Mutating a minibinder against a fish pentraxin

The target was a pentraxin family member from Oryzias melastigma.

Target sequence: MTAEHWSGPSMFFFHLLKISLFLCFSGTLSMRTVTFPYQTSHSYVEIIPMMEMELGAFTLCMQVATEITGKQKSILFAYRKKDNELNVWRELNGRISLYLGDGYSDSFKVPDLGPLNSHLCLTWDSRTGATNLFMDGRRSLTKFLRKGHIIPAGGKVFLGQDPDDIEQMQSGFNADECLVGEVSDVNLWDSVLSDTLRGNVINWETANLRERGNTEIINRRV

Starting binder sequence: MIEYYRDLPLAMVLRLTERELDRQLQRNPGYFVSVKLTIDISRNEDGRFSTDYEIRYRLRRKQ

Predicted complex (target, then binder):
């Protein structure tokens, strides 16, 4: 570890630290990928969180690919009680929206999702309402949503569908809102921008995934 | 290939690196992938810190 100081006529900086790490990889990385190959009103995956989701802050990250663009909106993540307590949507116009209960939402203009995999993160902090989206490591402008709110415990987490009534699942789905594509690497933390690689509320590597309908979980190996 | 990131948590950068590494290994069976990650922490004129990441990927044939 070395520290460098510049003494030139620079308006910008002096370097405190520059670290380089060299690694060589020949092996395979394996990650579960949930697929929704068809537009349906009945296919989903339930994720069982590691703890009750009473949240005063969060970071939600996922990897997603979809070819159903411009034809319908698509649910990306749904934490549901009677209200959409933490829902993330790809809207018809390609914006990504966050809902924190009925009547509370905001959206981000980002490059639209497509058939090539995108890495998406959303952060929110109740103390300020500060909300950010990160698409492939690029940060949005900050928006402010529902300052002072606590996301309540007692809901269920779904991928692929957004149920209207979690107690009557067969009556609550709309195929015009489903996800057609692939989702993986879904992690949820109870803090803004955690230093850990896996979520402490949802850890994709270990999460219990419960499939329903026309969906597959694939383990990819190189 | 080279990727650049600025002012992100290291964990997020590592996650993005892992994703790209996986893609490179899947697309190129029979190759090693060499990864050079450079982290440069600097102090701006306003006293705030900035972190710059450079991730360089290179393919090497296994044999």
């Amino acid at each position: 570890m070395t520290a460098e100081h510049w003494s030139g006529p620079s308006m910008f900086f002096f370097h405190l630290l520059k670290i380089s790490l060299f690694l060589c990889f020949s092996g395979t990385l394996s990650m579960r990928t949930v697929t929704f190959p068809y537009q349906t009103s009945h296919s989903y995956v339930e994720i069982i969180p590691m703890m009750e989701m009473e949240l005063g802050a969060f970071t939600l990250c996922m990897q997603v690919a979809t070819e159903i663009t411009g034809k319908q909106k698509s649910i990306l993540f749904a934490y549901r009680k009677k209200d959409n307590e933490l829902n993330v949507w790809r809207e018809l116009n390609g914006r990504i929206s966050l809902y924190l209960g009925d009547g509370y939402s905001d959206s981000f203009k980002v490059p639209d999702l497509g058939p090539l995999n995108s890495h998406l993160c959303l952060t929110w902090d109740s103390r300020t309402g500060a909300t950010n989206l990160f698409m492939d490591g690029r940060r949005s402008l900050t928006k402010f949503l529902r300052k002072g709110h606590i996301i309540p415990a007692g809901g269920k987490v779904f991928l692929g569908q957004d149920p209207d009534d979690i107690e009557q699942m067969q009556s609550g789905f709309n195929a015009d809102e489903c996800l057609v594509g692939e989702v993986s690497d879904v992690n949820l933390w109870d803090s803004v921008l955690s230093d850990t690689l896996r979520g402490n509320v949802i850890n994709w590597e270990t999460a219990n995934l419960r499939e329903r309908g026309n969906t597959e979980i694939i383990n990819r190996r190189v | 290939m080279i990727e650049y990131y600025r002012d992100l948590p290291l964990a997020m950068v590592l996650r993005l690196t892992e994703r790209e590494l996986d893609r490179q290994l899947q697309r190129n069976p029979g190759y090693f992938v060499s990864v050079k990650l450079t982290i440069d922490i600097s102090r701006n004129e306003d006293g705030r810190f900035s972190t710059d990441y450079e991730i360089r990927y290179r393919l090497r044939r296994k044999q």

All structures and binding outcomes described here came from a predictive model, not from measurement.

The first design, L21A+S34L, was predicted to bind more tightly than the starting binder and became the current lead. On the binder's helix, Ala21 still touched target Phe25, while on its second strand Leu34 rested against target Cys24, which serine had only grazed. Binder Glu18 also reached target Phe25, so the smaller alanine may have made room for that ring.

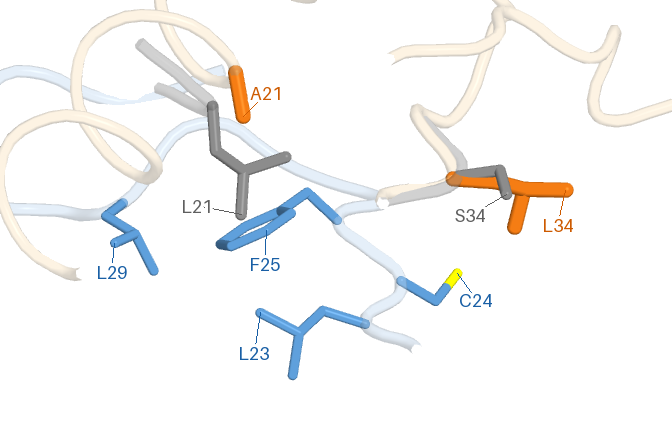
L21A and S34L are shown near target Leu23, Cys24 and Phe25, with old side chains gray, new ones orange and target residues blue. In every panel, a dashed line is a polar contact in that particular model; the description keeps to bonds found in a majority of the models.

With Y5F+L37F, predicted binding was weaker than for the current lead. On the binder's first strand, Phe5 retained tyrosine's contact with target Gly137 but lost Arg138. On the second, Phe37 kept the backbone hydrogen bond to target Leu21 without leucine's side-chain packing. Either loss could have mattered, and the pair was dropped.

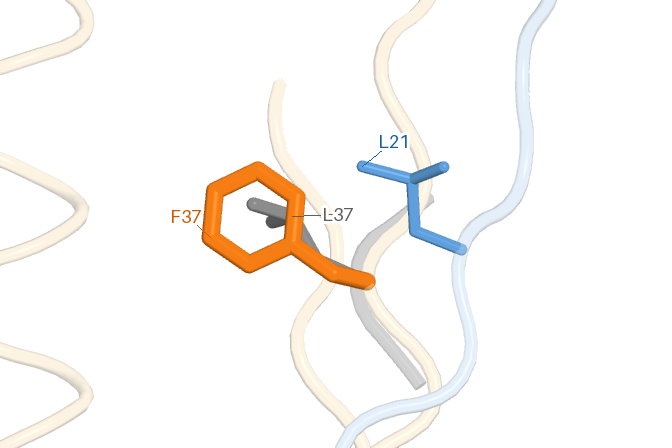
L37F is shown beside target Leu21.

V35A+R43E was favored by the calculation and was carried forward. Binder Ala35 remained hydrogen-bonded to the backbone of target Leu23 but gave up valine's contact with Phe25, which binder Thr17 now touched. Farther along the strand, Glu43 lost arginine's backbone bond to target Phe14. Less crowding around target Phe25 may have outweighed that loss, although neither mutation was tested alone.

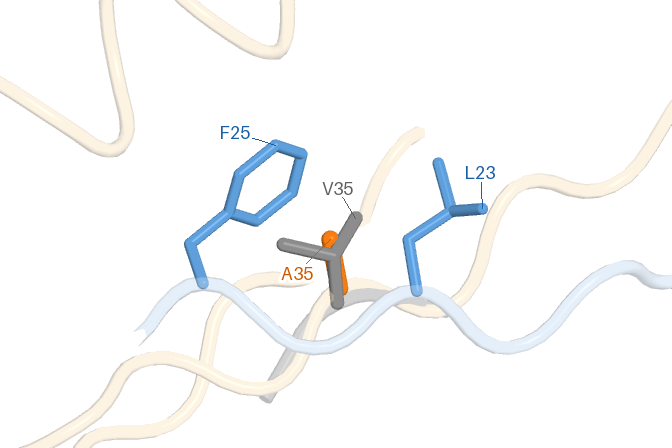
V35A is shown with target Leu23 and Phe25.

D22N+F49Y left predicted binding about the same and was not kept. In the binder's helix, Asn22 still lay against target Val222, though without aspartate's hydrogen bond to its backbone, suggesting that this bond counted for little. Binder position 49, on the third strand, had no lasting target contact with either ring.

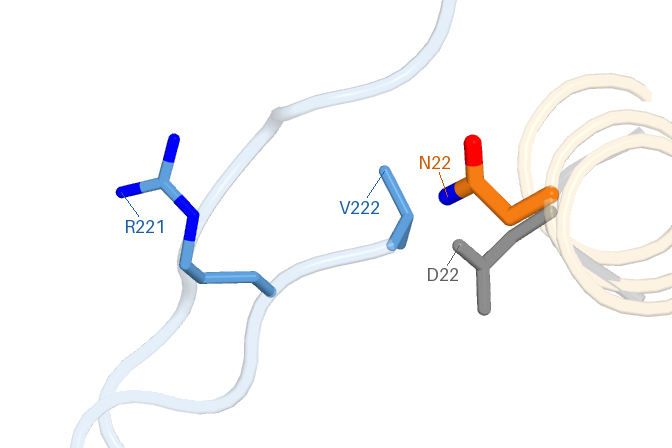
D22N appears near target Arg221 and Val222.

A35Y+D40K was predicted to impair binding severely, so the current lead stood. Binder Tyr35 kept its backbone bond and added packing against target Leu23, but binder Thr17 lost target Phe25. Binder position 40 only skimmed target Leu17 and Lys18 with either charge. A bulky ring at position 35 may therefore have disturbed the seating of the neighboring helix.

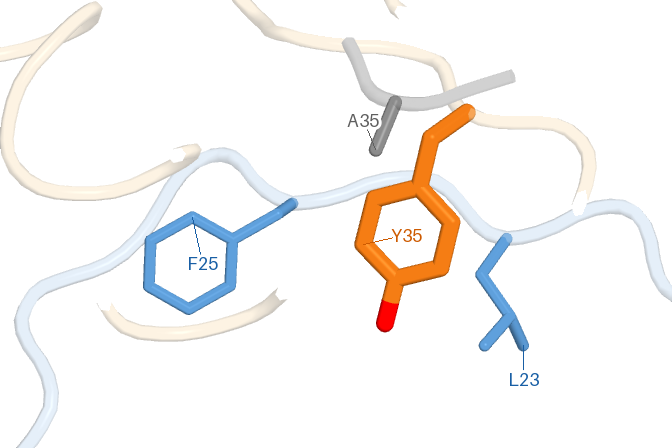
A35Y is drawn with target Leu23 and Phe25.

For R15M+A21Y, the predicted effect was strongly negative, and both mutations were discarded. Met15 in the binder's helix touched target His119 but, being uncharged, could not replace arginine's salt bridge to target Asp185. Binder Tyr21 reached target Gly27 as well as Phe25, putting bulk back where the current lead had a small residue. Both changes plausibly carried a cost.

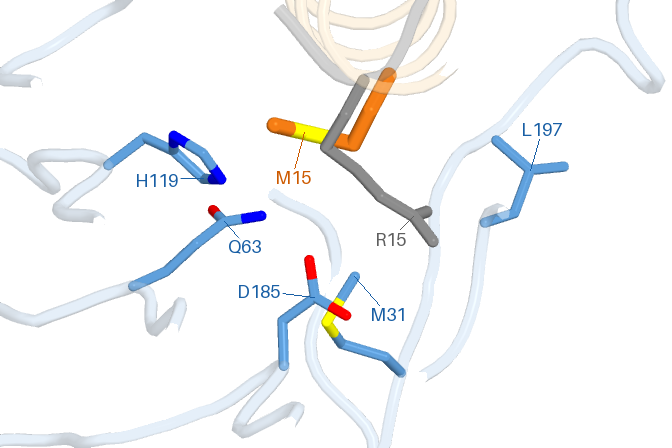
R15M is shown among target Gln63, His119, Asp185 and Leu197.

R15M+L34W was predicted to bind more weakly than the current lead and was set aside. Binder Met15 again traded the salt bridge with target Asp185 for contact with His119, while binder Trp34 met target Cys24 as leucine had. The repeated loss pointed to the salt bridge, and the steeper fall in the previous design suggested an additional penalty from A21Y.

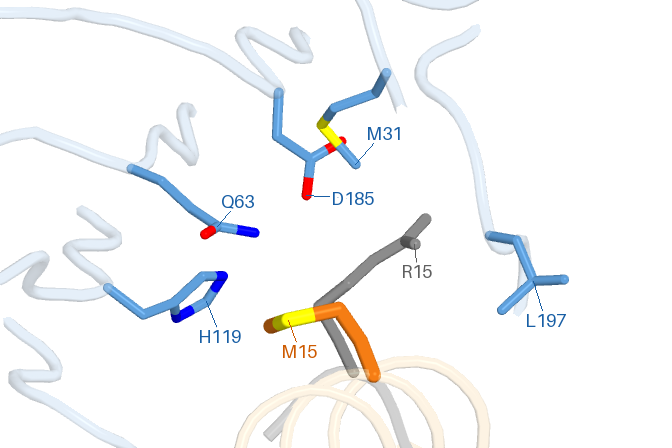
R15M appears with target Met31, His119 and Asp185.

The calculation was indifferent to L16F+K36G, and the current lead was retained. In the binder's helix, Phe16 stayed on target His119 and exchanged Asp136 for Phe134 and Gly137. On the binder's strand, Gly36 lacked the side chain that had lain across target Ser20 and Phe22. A gain may have offset a loss, or both effects may have been small.

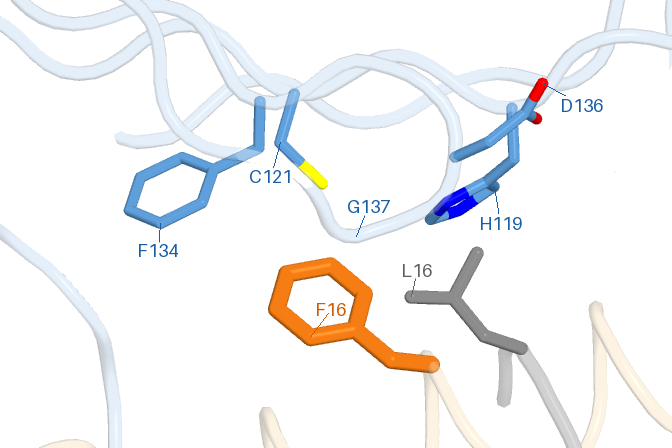
L16F is shown near target His119, Phe134, Asp136 and Gly137.

D40W+S42F had little predicted effect and was not adopted. The original residues on the binder's second strand had scarcely reached the target, whereas Trp40 met target His15 and Lys18, and Phe42 met target Phe13 and His15. Meanwhile, binder Arg19 lost contacts with target Asn117 and His119. Added aromatic surface thus brought no apparent net benefit.

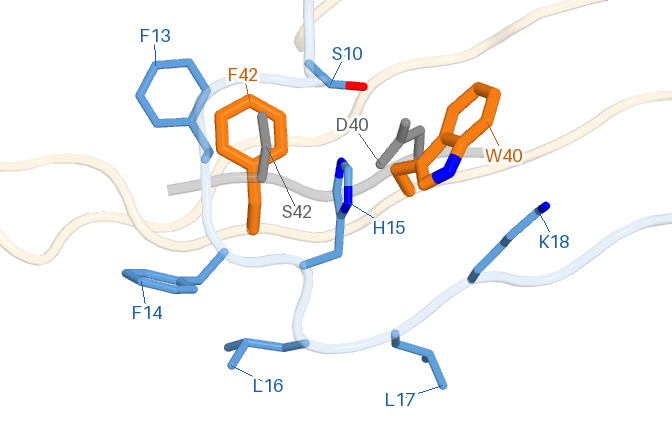
D40W and S42F are drawn beside target Phe13, His15, Leu16 and Lys18.

With L25Y+A35L, predicted binding was much weaker, and the design was rejected. Binder Tyr25 preserved leucine's contacts with target Phe25, Ser26 and Gly27 and added a hydrogen bond to the Ser26 backbone. Binder Leu35 pressed against target Leu23, while binder Thr17 and Glu18 both lost target Phe25. The resemblance to A35Y suggested crowding at position 35, although L25Y could have contributed.

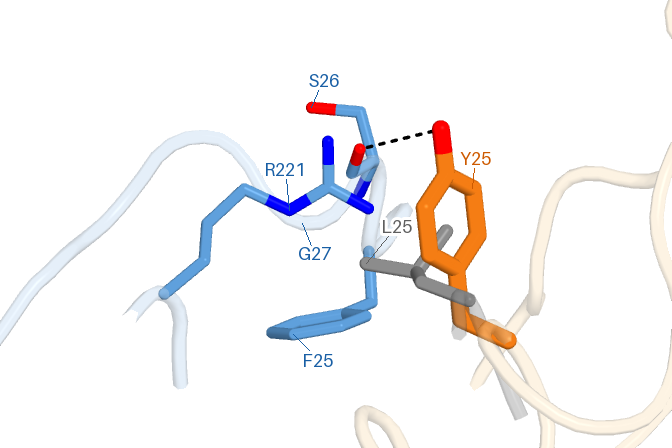
L25Y is shown with target Phe25, Ser26 and Gly27.

D22Q+F32D was predicted to improve binding, and this design became the current lead. Where aspartate had engaged only target Val222, the binder's longer Gln22 hydrogen-bonded to the backbone of target Gly27 and Leu29 and touched Thr28. On the binder's second strand, Asp32 kept phenylalanine's contacts with target Cys24 and Ser26 and added a hydrogen bond to Ser26. Both polar groups seemed suited to this target loop, but their contributions were not separated.

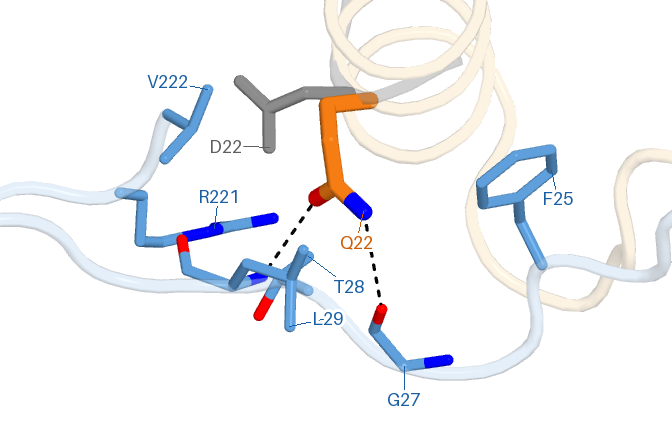
D22Q appears with target Gly27, Thr28, Leu29 and Val222.

R6V+L16I was disfavored by the calculation and went no further. Binder position 6, on the first strand, had no stable target contact before or after. Binder Leu16 had rested on target His119 and Asp136, but Ile16 merely brushed Asp136 and Gly137. Since phenylalanine had been tolerated here, isoleucine's branching close to the helix backbone may have limited its reach.

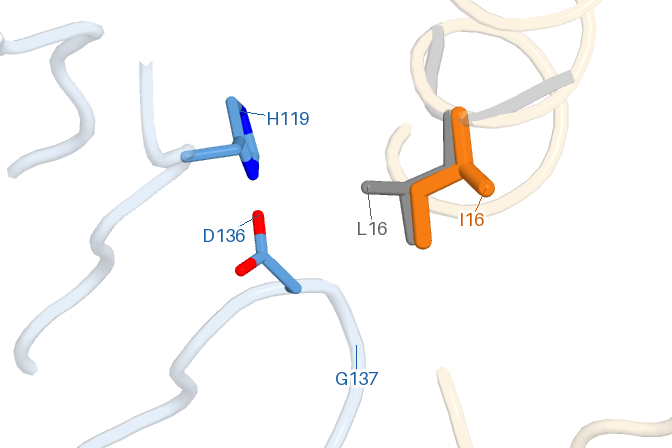
L16I is drawn near target His119, Asp136 and Gly137.

T17I+Q22N was predicted to bind about as tightly as the current lead, which stayed in place. In the binder's helix, Ile17 added target Leu23 to threonine's contact with Phe25. The shorter Asn22 kept the hydrogen bond to target Leu29 but lost the one to Gly27. That bond was perhaps dispensable, or the extra packing made up for it.

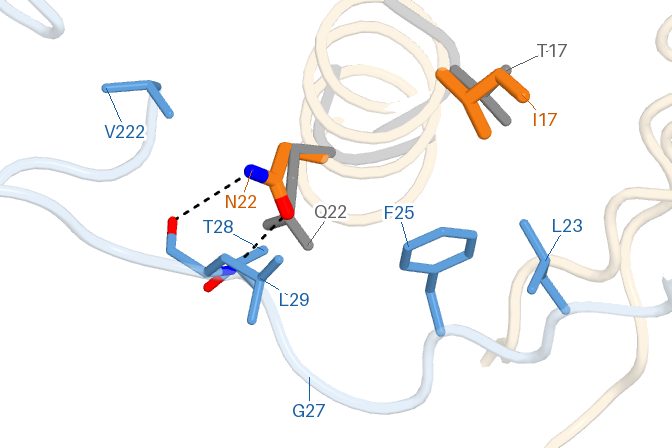
T17I and Q22N are shown with target Leu23, Phe25, Gly27 and Leu29.

The predicted effect of L8I+L25E was sharply negative, and neither mutation was kept. In the loop before the binder's helix, Ile8 held target Phe134 but lost Gly137. Binder Glu25 replaced leucine's packing on target Phe25 and Ser26 with a hydrogen bond to the Gly27 backbone. Putting a charge in place of nonpolar cover for an aromatic ring was a likely cause, though not an isolated one.

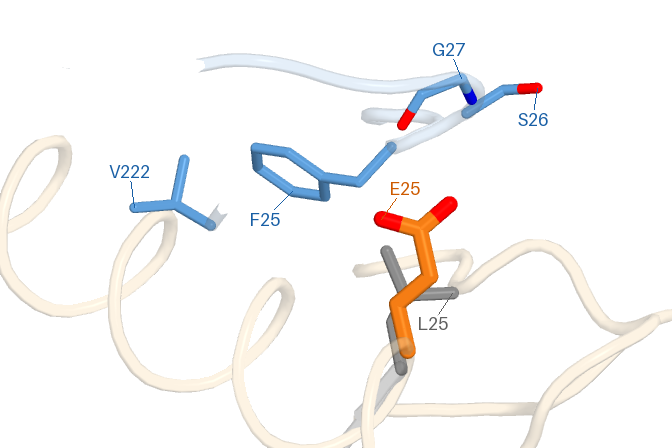
L25E appears beside target Phe25, Ser26 and Gly27.

Predicted binding was essentially unchanged by T17V+L34V, so the current lead remained. Binder Val17 touched target Phe25 as the similarly shaped threonine had, suggesting that the hydroxyl was unnecessary. Binder Val34 largely withdrew from target Cys24, which hinted that leucine's contact there was not essential either.

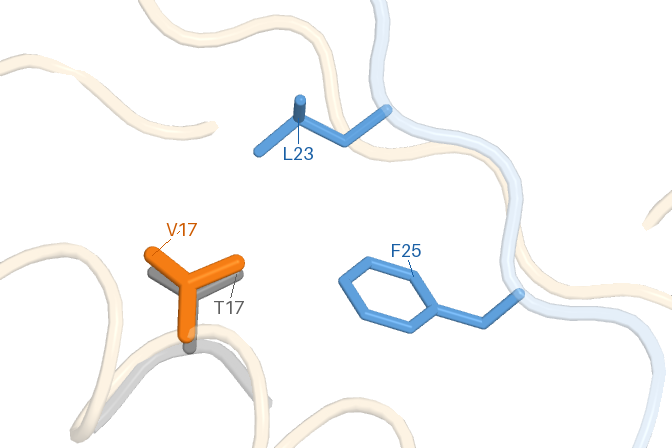
T17V is shown near target Leu23 and Phe25.

Y5E+P9W was predicted to bind far more weakly and was discarded. Binder Glu5 lost tyrosine's contact with target Gly137. In the binder's loop, Trp9 kept proline's contact with target Leu193 and added Thr59 and Ser194, but nearby binder Ala11 came away from target Thr196 and Leu197. Either removing the tyrosine or replacing a compact, rigid proline could have unsettled this region.

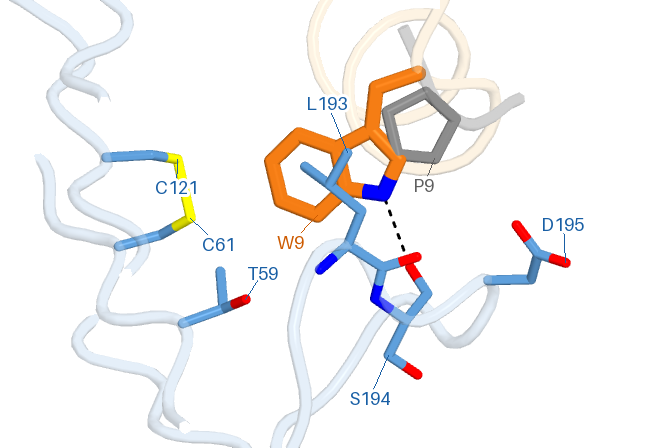
P9W is drawn with target Thr59, Leu193 and Ser194.

P9E+Q22M was roughly neutral in the calculation and was not carried forward. Binder Glu9 still touched target Leu193, so proline itself did not appear necessary. Binder Met22 exchanged glutamine's hydrogen bonds for packing against target Leu29 and Met31. The tolerance of position 22 across several designs raised the possibility that F32D had supplied much of the gain from D22Q+F32D.

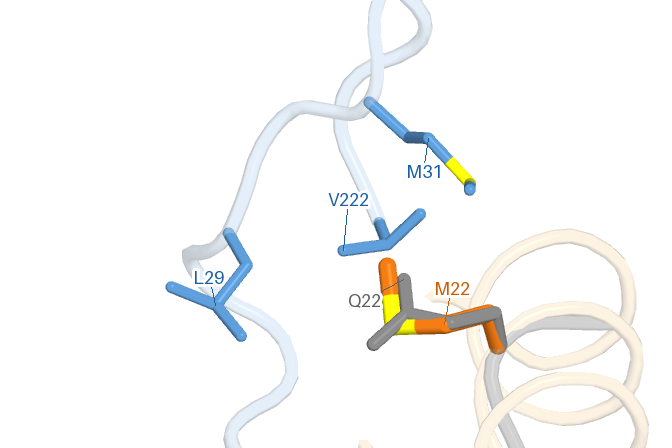
Q22M is shown near target Leu29, Met31 and Val222, with the old binder superimposed on the new pose.

The best design overall carried L21A+D22Q+F32D+S34L+V35A+R43E. Its predicted binding was much stronger than that of the starting binder, and its interface was modelled with confidence.

Final binder sequence: MIEYYRDLPLAMVLRLTEREAQRQLQRNPGYDVLAKLTIDISENEDGRFSTDYEIRYRLRRKQ

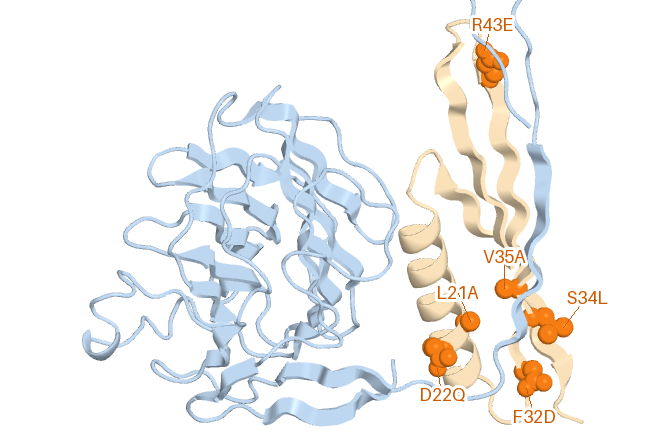
The whole final complex is shown with the target pale blue, the binder pale orange and side chains that differ from the start as orange spheres.

For this target, the predictions favored a binder that paired a strand with the target's Leu17 to Phe25 segment, through backbone hydrogen bonds at binder positions 33, 35, 37, 39 and 41, and laid a helix alongside. Around target Phe25, they favored small side chains at binder positions 21 and 35 and leucine at 25. Elsewhere, the preferred binder had Arg15 opposite target Asp185, leucine or phenylalanine at 16 against target His119, Tyr5 by target Gly137, and polar Gln22 and Asp32 at the target's Ser26 to Leu29 loop.

Because mutations came in pairs, these preferences remained inferences. Binder positions 17 and 22 accepted alternatives, and aromatic residues at 40 and 42 offered no predicted advantage. The calculation disfavored designs that put bulk at binder position 9, 21 or 35, removed the charge at 15, placed isoleucine at 16, or replaced binder Tyr5 or Leu25.